# A helical minibinder against an archaeal CBS domain protein

The target is a CBS domain-containing protein from Archaea, and the sequence shown may be just one domain of it. The binding site is a largely helical surface with a hydrophobic center and charged edges.

Target sequence: MKVRHWIDEDVATSSGDISIKEAISILYKRHIGSIIIIDKDKKCKGIFTERDAIRVIADDIPLNTRLAEVMTTNLKTIDEHATFSMAKEIMRTHNIRHLPVVDEQGRLIGLLSLRKILDEVHEMHKIGR

Starting binder, 63 residues: MSEEERRRAKRMFRTWAEGAMEYLEENGEATPESRERAVKAVGRVVFDIFDLPSEEDLEEIMQ

A model of the two together, with the target as the first chain:
């Protein structure tokens, strides 16, 4: 099965210029687990997750700090034509829960979450009984 | 604020405060002072996100 059939296209994106406070507000008010930071060309530059927000708070980093200063920049992405098996291995190997899905130019087309992958595997076992 | 909003604020506070304290322990940085600081910081985030009308409402959420 290809990841493009299961991506969430309603993805929060931002430049890195917003504050941490603004990013946390977006995460909570929109009920989402991550924000993808993109550049002018829509290319993925980083990610800011609920885990990152908790880390920032625990490290007592001022909430008016720019998001770009605290975002995860060692970003793993996956091609839209890849399989779930490939996505699951990347997420397991790098201990990540949110995996941006990109096109050939590195532009963001969607997001895959570990919870969504696990939910879909569980549904498959129920149906394939 | 509504009962639903108060419940959501409590849930966010408890979840994020627990996460912050767990993070401090995993990194060998947990002290009574750092834990108290992290808990208060989470409270300030909840205060701002939910537009709590007073510090009294925040204190109820943090219980």
């Amino acid at each position: 099965m290809k990841v493009r059939h299961w991506i969430d296209e309603d993805v929060a994106t931002s430049s890195g210029d917003i504050s941490i406070k603004e990013a946390i507000s977006i995460l909570y008010k929109r009920h989402i687990g991550s924000i993808i930071i993109i550049d002018k060309d829509k290319k993925c530059k980083g990610i800011f997750t609920e885990r990152d927000a908790i880390r920032v708070i625990a490290d007592d980093i001022p909430l008016n700090t720019r998001l770009a200063e605290v975002m995860t920049t060692n970003l793993k992405t996956i091609d839209e034509h890849a399989t779930f098996s490939m996505a699951k291995e990347i997420m397991r190997t790098h201990n990540i829960r949110h995996l941006p899905v990109v096109d050939e130019q590195g532009r963001l087309i969607g997001l895959l979450s570990l919870r969504k992958i696990l939910d879909e595997v569980h549904e498959m076992h129920k149906i394939g009984r | 604020m509504s009962e639903e909003e108060r419940r959501r604020a409590k849930r966010m506070f408890r979840t994020w405060a627990e996460g912050a304290m767990e993070y401090l322990e995993e990194n060998g940085e947990a002290t009574p002072e750092s834990r108290e600081r992290a808990v208060k910081a989470v409270g300030r985030v909840v205060f701002d996100i939910f537009d709590l009308p007073s510090e009294e409402d925040l204190e109820e959420i943090m219980q």

All structures and binding changes here come from computational prediction, not from experiment.

The binder starts with Trp16, on its first helix, lying against the target's Ile24, Ala53, Ile54 and Ile57 and hydrogen bonding to the target's Glu50. The binder's Arg8, Met12, Ile49 and Phe50 gather around target Tyr28. At the edges, binder Tyr23 hydrogen bonds to target Asp59, while binder Arg37 and Asp48 form salt bridges with target Asp60 and Lys21, respectively.

Every substitution is in the binder, and each mutant is compared with the parent sequence, the best design up to that point.

## Tyr28 and the hydrophobic center

Phe50Tyr sends computed binding down. This position on the second helix rests against target Tyr28 with either ring, so the contacts do not explain the loss. The added hydroxyl finds no hydrogen bond partner on the target.

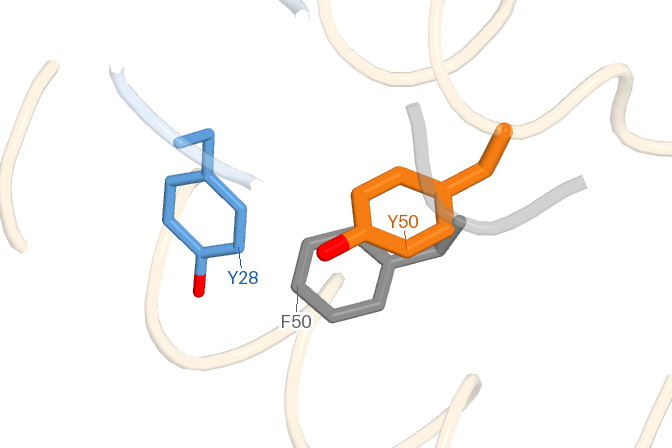
Phe50Tyr beside target Tyr28, with the old side chain in gray, the new one in orange and target residues in blue. In every panel, a dashed line is a polar contact in that particular model; a bond that most other predictions lack is treated as absent in the text.

With Phe50Trp, computed binding goes up. The tryptophan only grazes target Tyr28, but binder Trp16 now packs against that ring. The benefit may therefore come from a rearrangement of neighbors more than from the larger side chain's own contact. This mutant becomes the parent sequence.

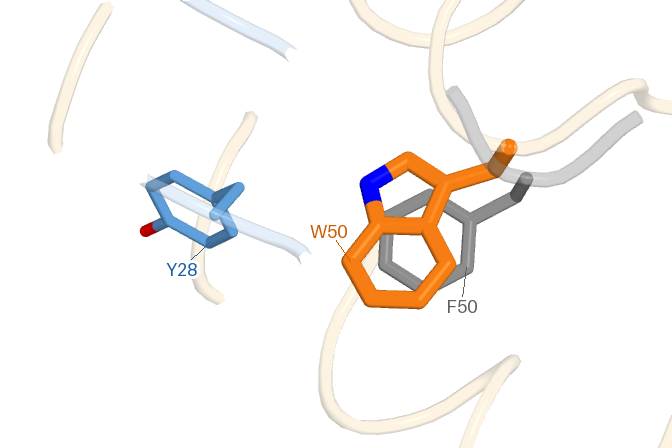
Phe50Trp next to target Tyr28.

Computed binding goes down with Arg8Ile. In this parent sequence, the arginine on the first helix hydrogen bonds to the backbone of target Tyr28 and to target His31, against which it also packs. Isoleucine cannot make those bonds and here hardly reaches Tyr28, so it seems to offer nothing in exchange.

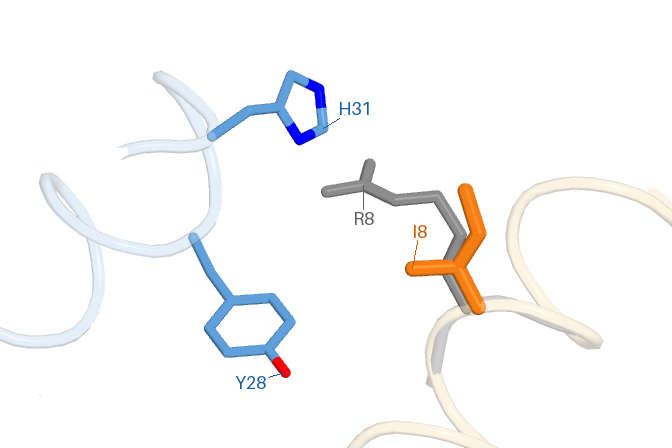
Arg8Ile with target Tyr28 and His31.

Trp16Phe + Ala41Pro + Ile49Leu drives computed binding far down. No reliable bound structure emerges, so new contacts cannot be read. The mutant shrinks the central aromatic residue, reshapes the side chain on target Ile24 and Ser25, and puts a proline inside the second helix. Proline lacks the backbone NH that a helix uses for hydrogen bonding, making it a plausible but unproven cause.

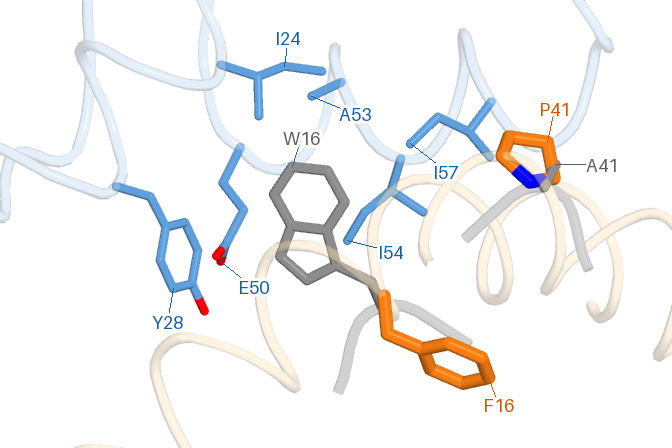
Trp16Phe and Ala41Pro, laid onto the parent sequence's pose, with target Ile24, Glu50, Ile54 and Ile57.

For Trp16Phe + Trp50Leu + Asp51Gly, computed binding goes down. Phe16 keeps the target's Ile24 and Ile57 but loses its Tyr28, Glu50, Ala53 and Ile54; the smaller ring also has no NH to donate to Glu50. Binder Leu24 and Val45 lose packing too. Leu50 contacts Tyr28, and loop position 51 has no steady contact before or after. Poorer filling of the center is the likeliest explanation, though it is not isolated.

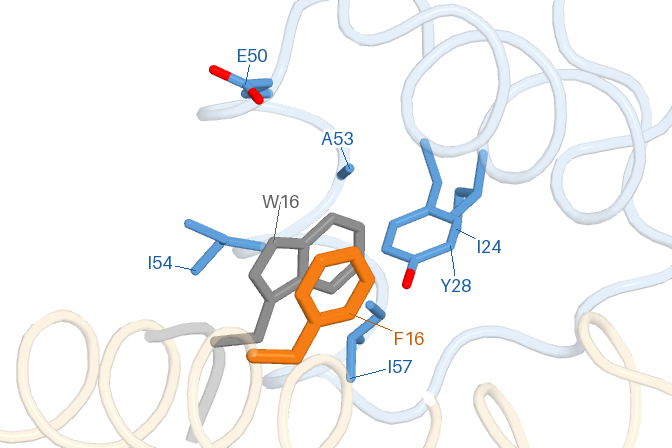
Trp16Phe among target Ile24, Tyr28, Glu50, Ala53, Ile54 and Ile57.

## The acidic edge and neighboring Ile57

Ala41Arg leaves computed binding about the same. Alanine on the second helix only brushes target Ile57, whereas arginine forms a salt bridge with target Asp60 and hydrogen bonds to the backbone of target Ile57 and Ile61. Meanwhile, binder Val45 loses target Ile24. The new polar contacts may only repay that loss and the cost of displacing water. The parent sequence stays.

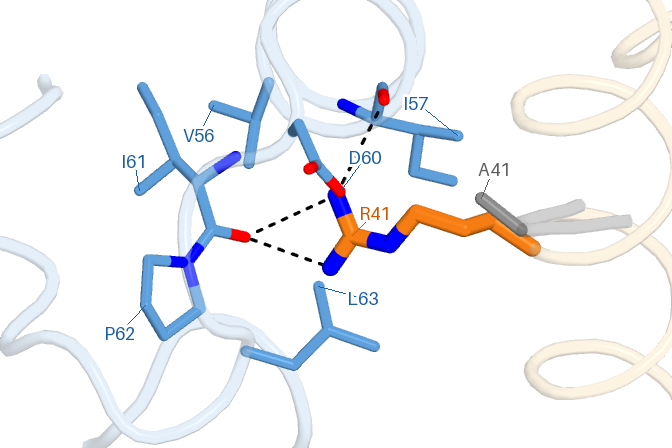
Ala41Arg near target Ile57, Asp60 and Ile61.

Computed binding goes up with Glu29Lys + Ala41Arg + Trp50Ala. In the binder's loop, Glu29 sits close to the like charge of target Asp59, and lysine turns that repulsion into a salt bridge. Arg41 pairs with target Asp60 and bonds to the backbone of target Val56, Ile57 and Ile61. Ala50 packs on target Tyr28, as binder Arg8 and Ile49 now do, while Trp16 leaves it.

Since Arg41 alone changes little, the charge reversal, the repacking around Tyr28 or the combination probably accounts for the gain. All three substitutions pass into the new parent sequence.

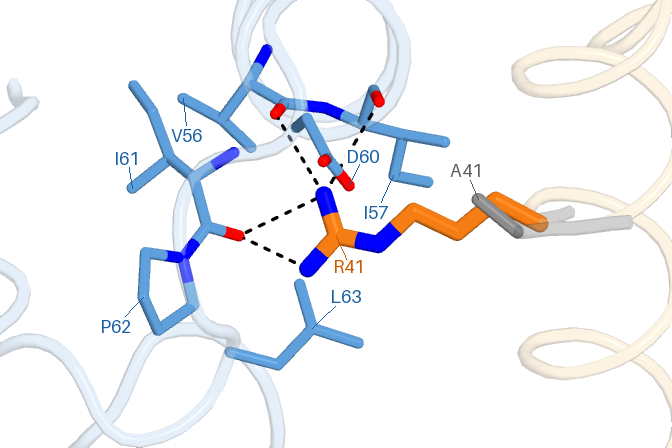
Ala41Arg with target Val56, Ile57, Asp60, Ile61 and Leu63.

Ala20Met takes computed binding down. Alanine, one helical turn from Trp16, sits just within reach of target Ile54 and Ala58. Methionine packs on both and on Ile57, but binder Leu24 loses target Ala58, and Arg41 loses target Val56 and Leu63. The longer side chain may wedge its neighbors away from the target.

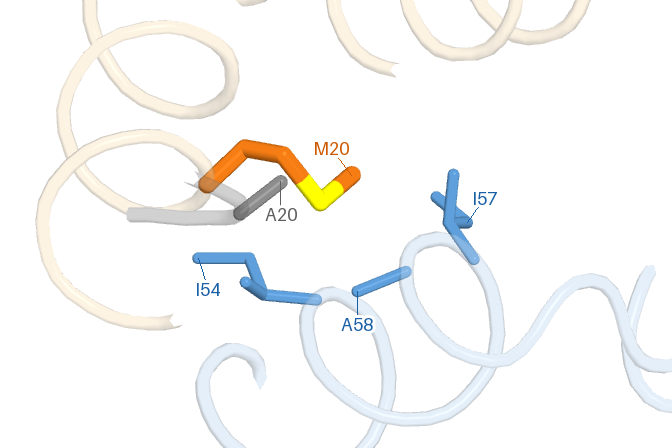
Ala20Met facing target Ile54, Ile57 and Ala58.

With Arg8Thr + Ala20Gly + Arg41Pro, computed binding goes down steeply, and the model cannot place the binder with confidence. The arginines that reach target His31 and Asp60 are both gone. Glycine and proline also disfavor helices, so damage to the fold is possible, though the effects cannot be separated.

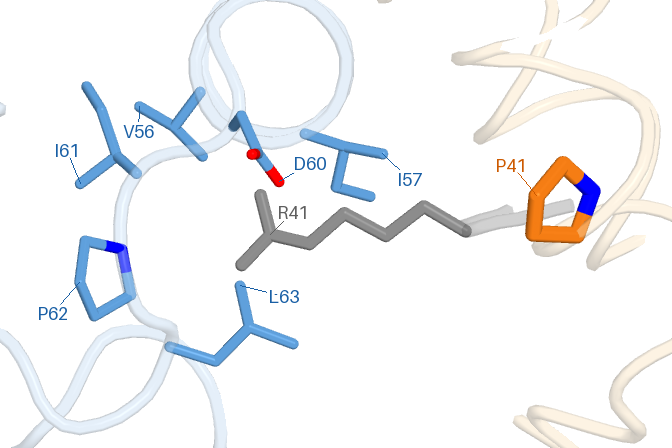
Arg41Pro, laid onto the parent sequence's pose, near target Ile57, Asp60 and Ile61.

Arg41Ala + Val45Leu + Ile61Leu barely moves computed binding. The salt bridge and backbone bonds of Arg41 disappear, while binder Arg37 comes to rest on target Asp60. Leu45 covers target Ile24 and Ile57 as valine does, although binder Ile49 loses Ile24. Binder position 61, on the third helix, makes no lasting contact either way. Arg41 appears less important than its many contacts suggest.

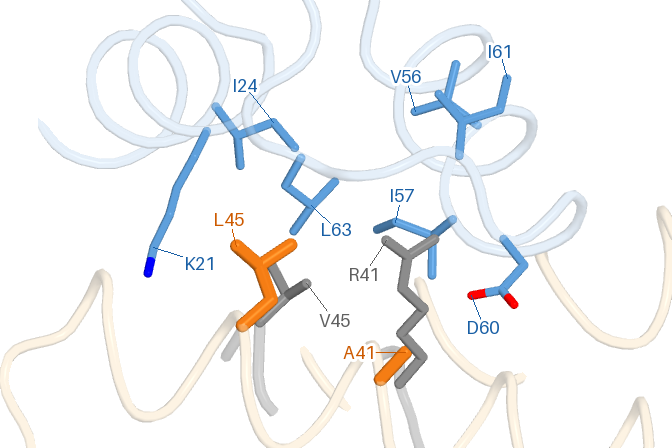
Arg41Ala and Val45Leu with target Ile24, Ile57 and Asp60.

## The rim, from Lys21 to Ala58

Computed binding holds roughly level with Arg8Phe + Arg37Glu + Asp48Phe. Phe8 packs on target Tyr28 and His31 without the arginine's hydrogen bonds. Position 37 gives up only a marginal contact with target Asp60, and Phe48 replaces the salt bridge to target Lys21 with a faint touch. These peripheral polar contacts seem expendable, unless opposing effects cancel.

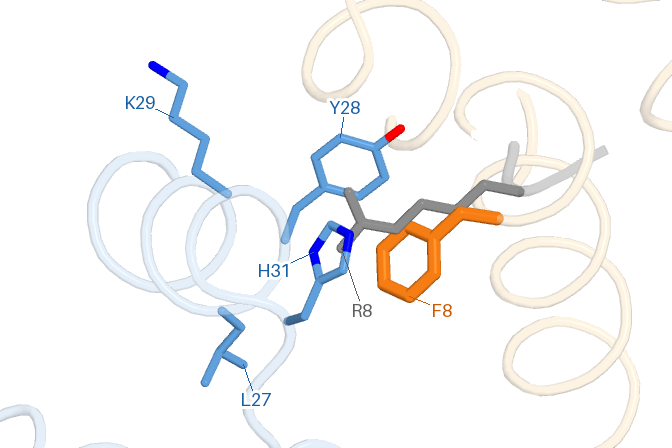
Arg8Phe beside target Tyr28 and His31.

Trp16Asp + Arg41Glu + Ile49Val brings computed binding a long way down. There is no trustworthy bound arrangement to inspect. In the parent's geometry, Asp16 would put a small, charged group into the hydrophobic center near target Glu50, and Glu41 would face target Asp60. Either mismatch could be costly, and the shorter Val49 may contribute.

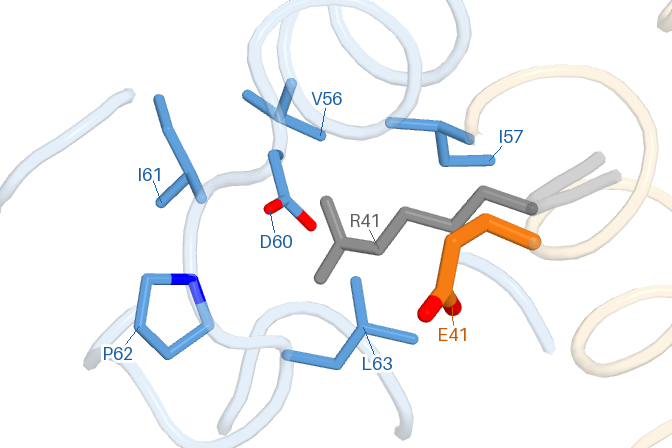
Arg41Glu with target Ile57, Asp60 and Ile61.

After Leu24Met, computed binding is essentially unchanged. Leucine on the first helix packs against target Ala58, which methionine only skims, and Arg41 loses its bond to the backbone of target Val56. The position seems to tolerate another hydrophobic side chain of similar size.

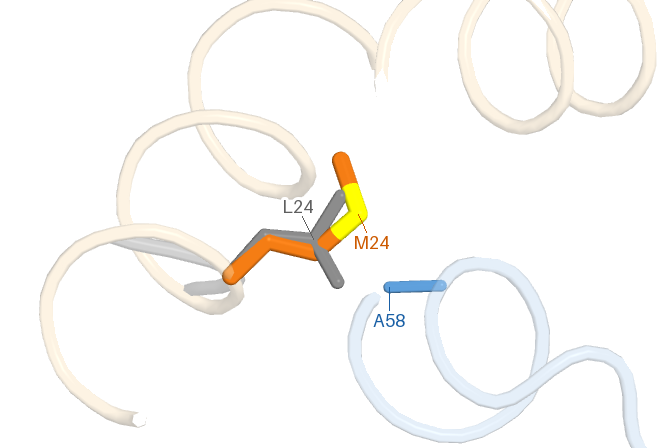
Leu24Met next to target Ala58.

Ala38Leu + Val42Phe + Ile49Val moves computed binding down. Leu38 and Phe42 turn light touches into packing on target Ala58 and Ile57, respectively, and Val49 retains the isoleucine's partners. New salt bridges join binder Arg37 to target Asp60 and binder Asp51 to target Lys29. However, Val45 loses target Ile24, and Arg41 loses target Val56 and Leu63. Added bulk may shift the second helix out of its fit.

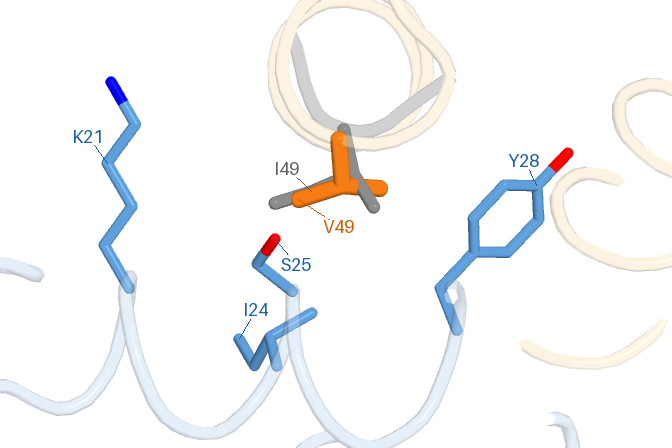
Ile49Val against target Ile24, Ser25 and Tyr28.

## Along the first helix and the target's loops

Lys10Arg + Glu22Asp + Arg41Ala makes little difference to computed binding. The first two substitutions preserve charge at positions with no stable target contact. Ala41 again gives up the bonds around target Asp60 and just brushes Ile57, strengthening the inference that this arginine is optional.

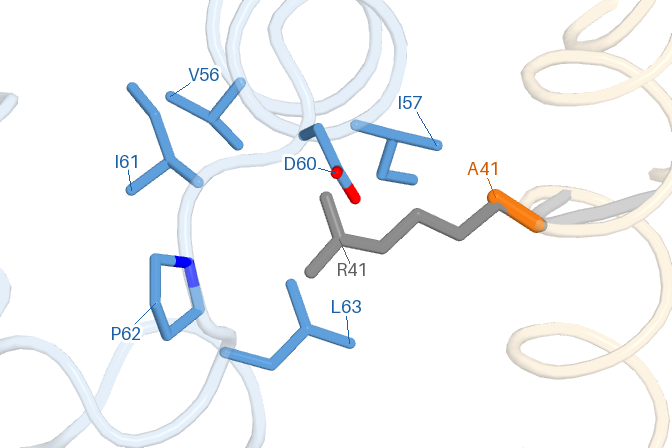
Arg41Ala near target Val56, Ile57, Asp60 and Ile61.

Computed binding goes down sharply with Arg8Lys + Leu24Lys + Ala50Gly. Lys8 keeps only its packing on target His31, and Gly50 no longer holds target Tyr28. Lys24 gains a salt bridge to target Asp59 and a bond to the backbone of Ala58, but Arg41 loses its backbone bonds. Trp16 picks up target Leu27 and Tyr28, suggesting a shifted interface. Weaker packing around Tyr28, a helix loosened by glycine and a charge replacing leucine could all contribute.

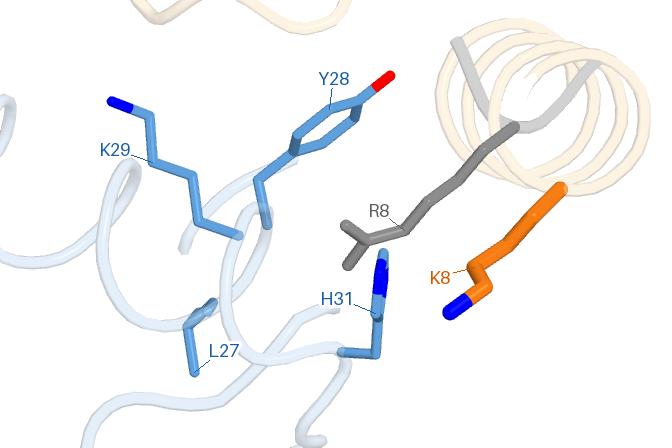
Arg8Lys with target Leu27, Tyr28 and His31.

Arg8Ile, made in the current parent sequence, leaves computed binding about where it is. The hydrogen bonds are lost as before, but this time isoleucine packs on both target Tyr28 and His31. Having alanine in place of tryptophan at binder position 50 may allow that closer fit. The same substitution can evidently cost more or less depending on its background.

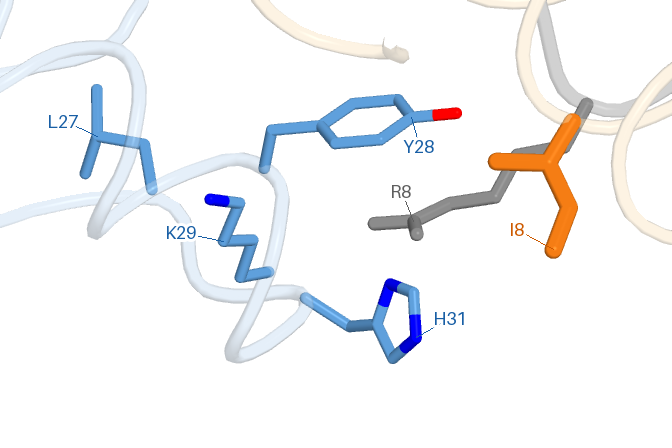
Arg8Ile against target Tyr28 and His31.

With Met12Ile + Ala20Leu + Lys29Arg, computed binding goes down. Ile12 still packs on target Tyr28, and Arg29 keeps the salt bridge to target Asp59 while adding a bond to the backbone of Ala58. Leu20 packs on target Ile54, Ile57 and Ala58, but Trp16 loses its packing on the target's Glu50, Ala53 and Ile54. Together with Ala20Met, this suggests that bulk at position 20 displaces more useful contacts.

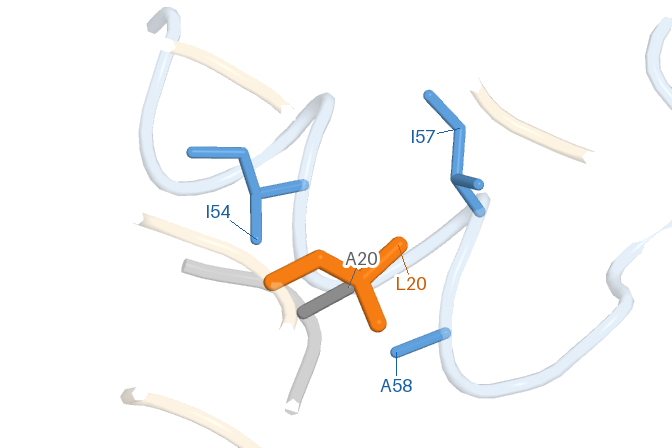
Ala20Leu facing target Ile54, Ile57 and Ala58.

## What this target wants from a binder

The best design overall is the Glu29Lys + Ala41Arg + Trp50Ala mutant, which differs from the start by Glu29Lys + Ala41Arg + Phe50Ala. Its computed binding is far above the starting binder's, and its interface is predicted with confidence.

Final binder: MSEEERRRAKRMFRTWAEGAMEYLEENGKATPESRERAVKRVGRVVFDIADLPSEEDLEEIMQ

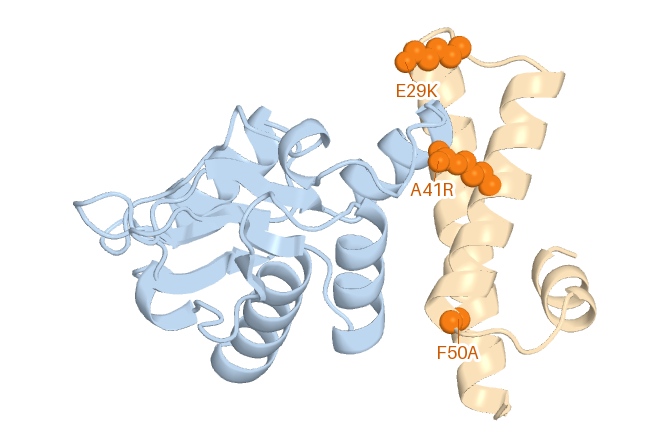
The final complex, with the target in pale blue, the binder in pale orange and side chains that differ from the start as orange spheres.

The predictions favor tryptophan at binder position 16, covering the target's Ile24, Ala53, Ile54 and Ile57 and hydrogen bonding to its Glu50. Every mutant that replaces it fares worse, though each carries other substitutions too. Hydrophobic side chains at binder positions 24, 45 and 49 extend this center, and a small alanine is preferred at 20.

Around target Tyr28, the favored arrangement is shared packing by binder Arg8, Met12, Ile49 and Ala50. Position 50 need not be aromatic, and position 8 accepts a hydrophobic residue when it can reach both Tyr28 and His31.

At the acidic edge, the best design pairs binder Lys29 and Tyr23 with target Asp59, although the lysine is never tested alone and the tyrosine is never varied. Binder Arg41 complements target Asp60, but alanine there is predicted to do about as well.

The predictions argue against extra bulk at binder position 20 and, less directly because the substitutions come in groups, against bulk at 38 and 42, proline or glycine within the contacting helices, and acidic residues in the center or facing Asp59 and Asp60. A new contact seems worthwhile only when the surrounding fit survives it.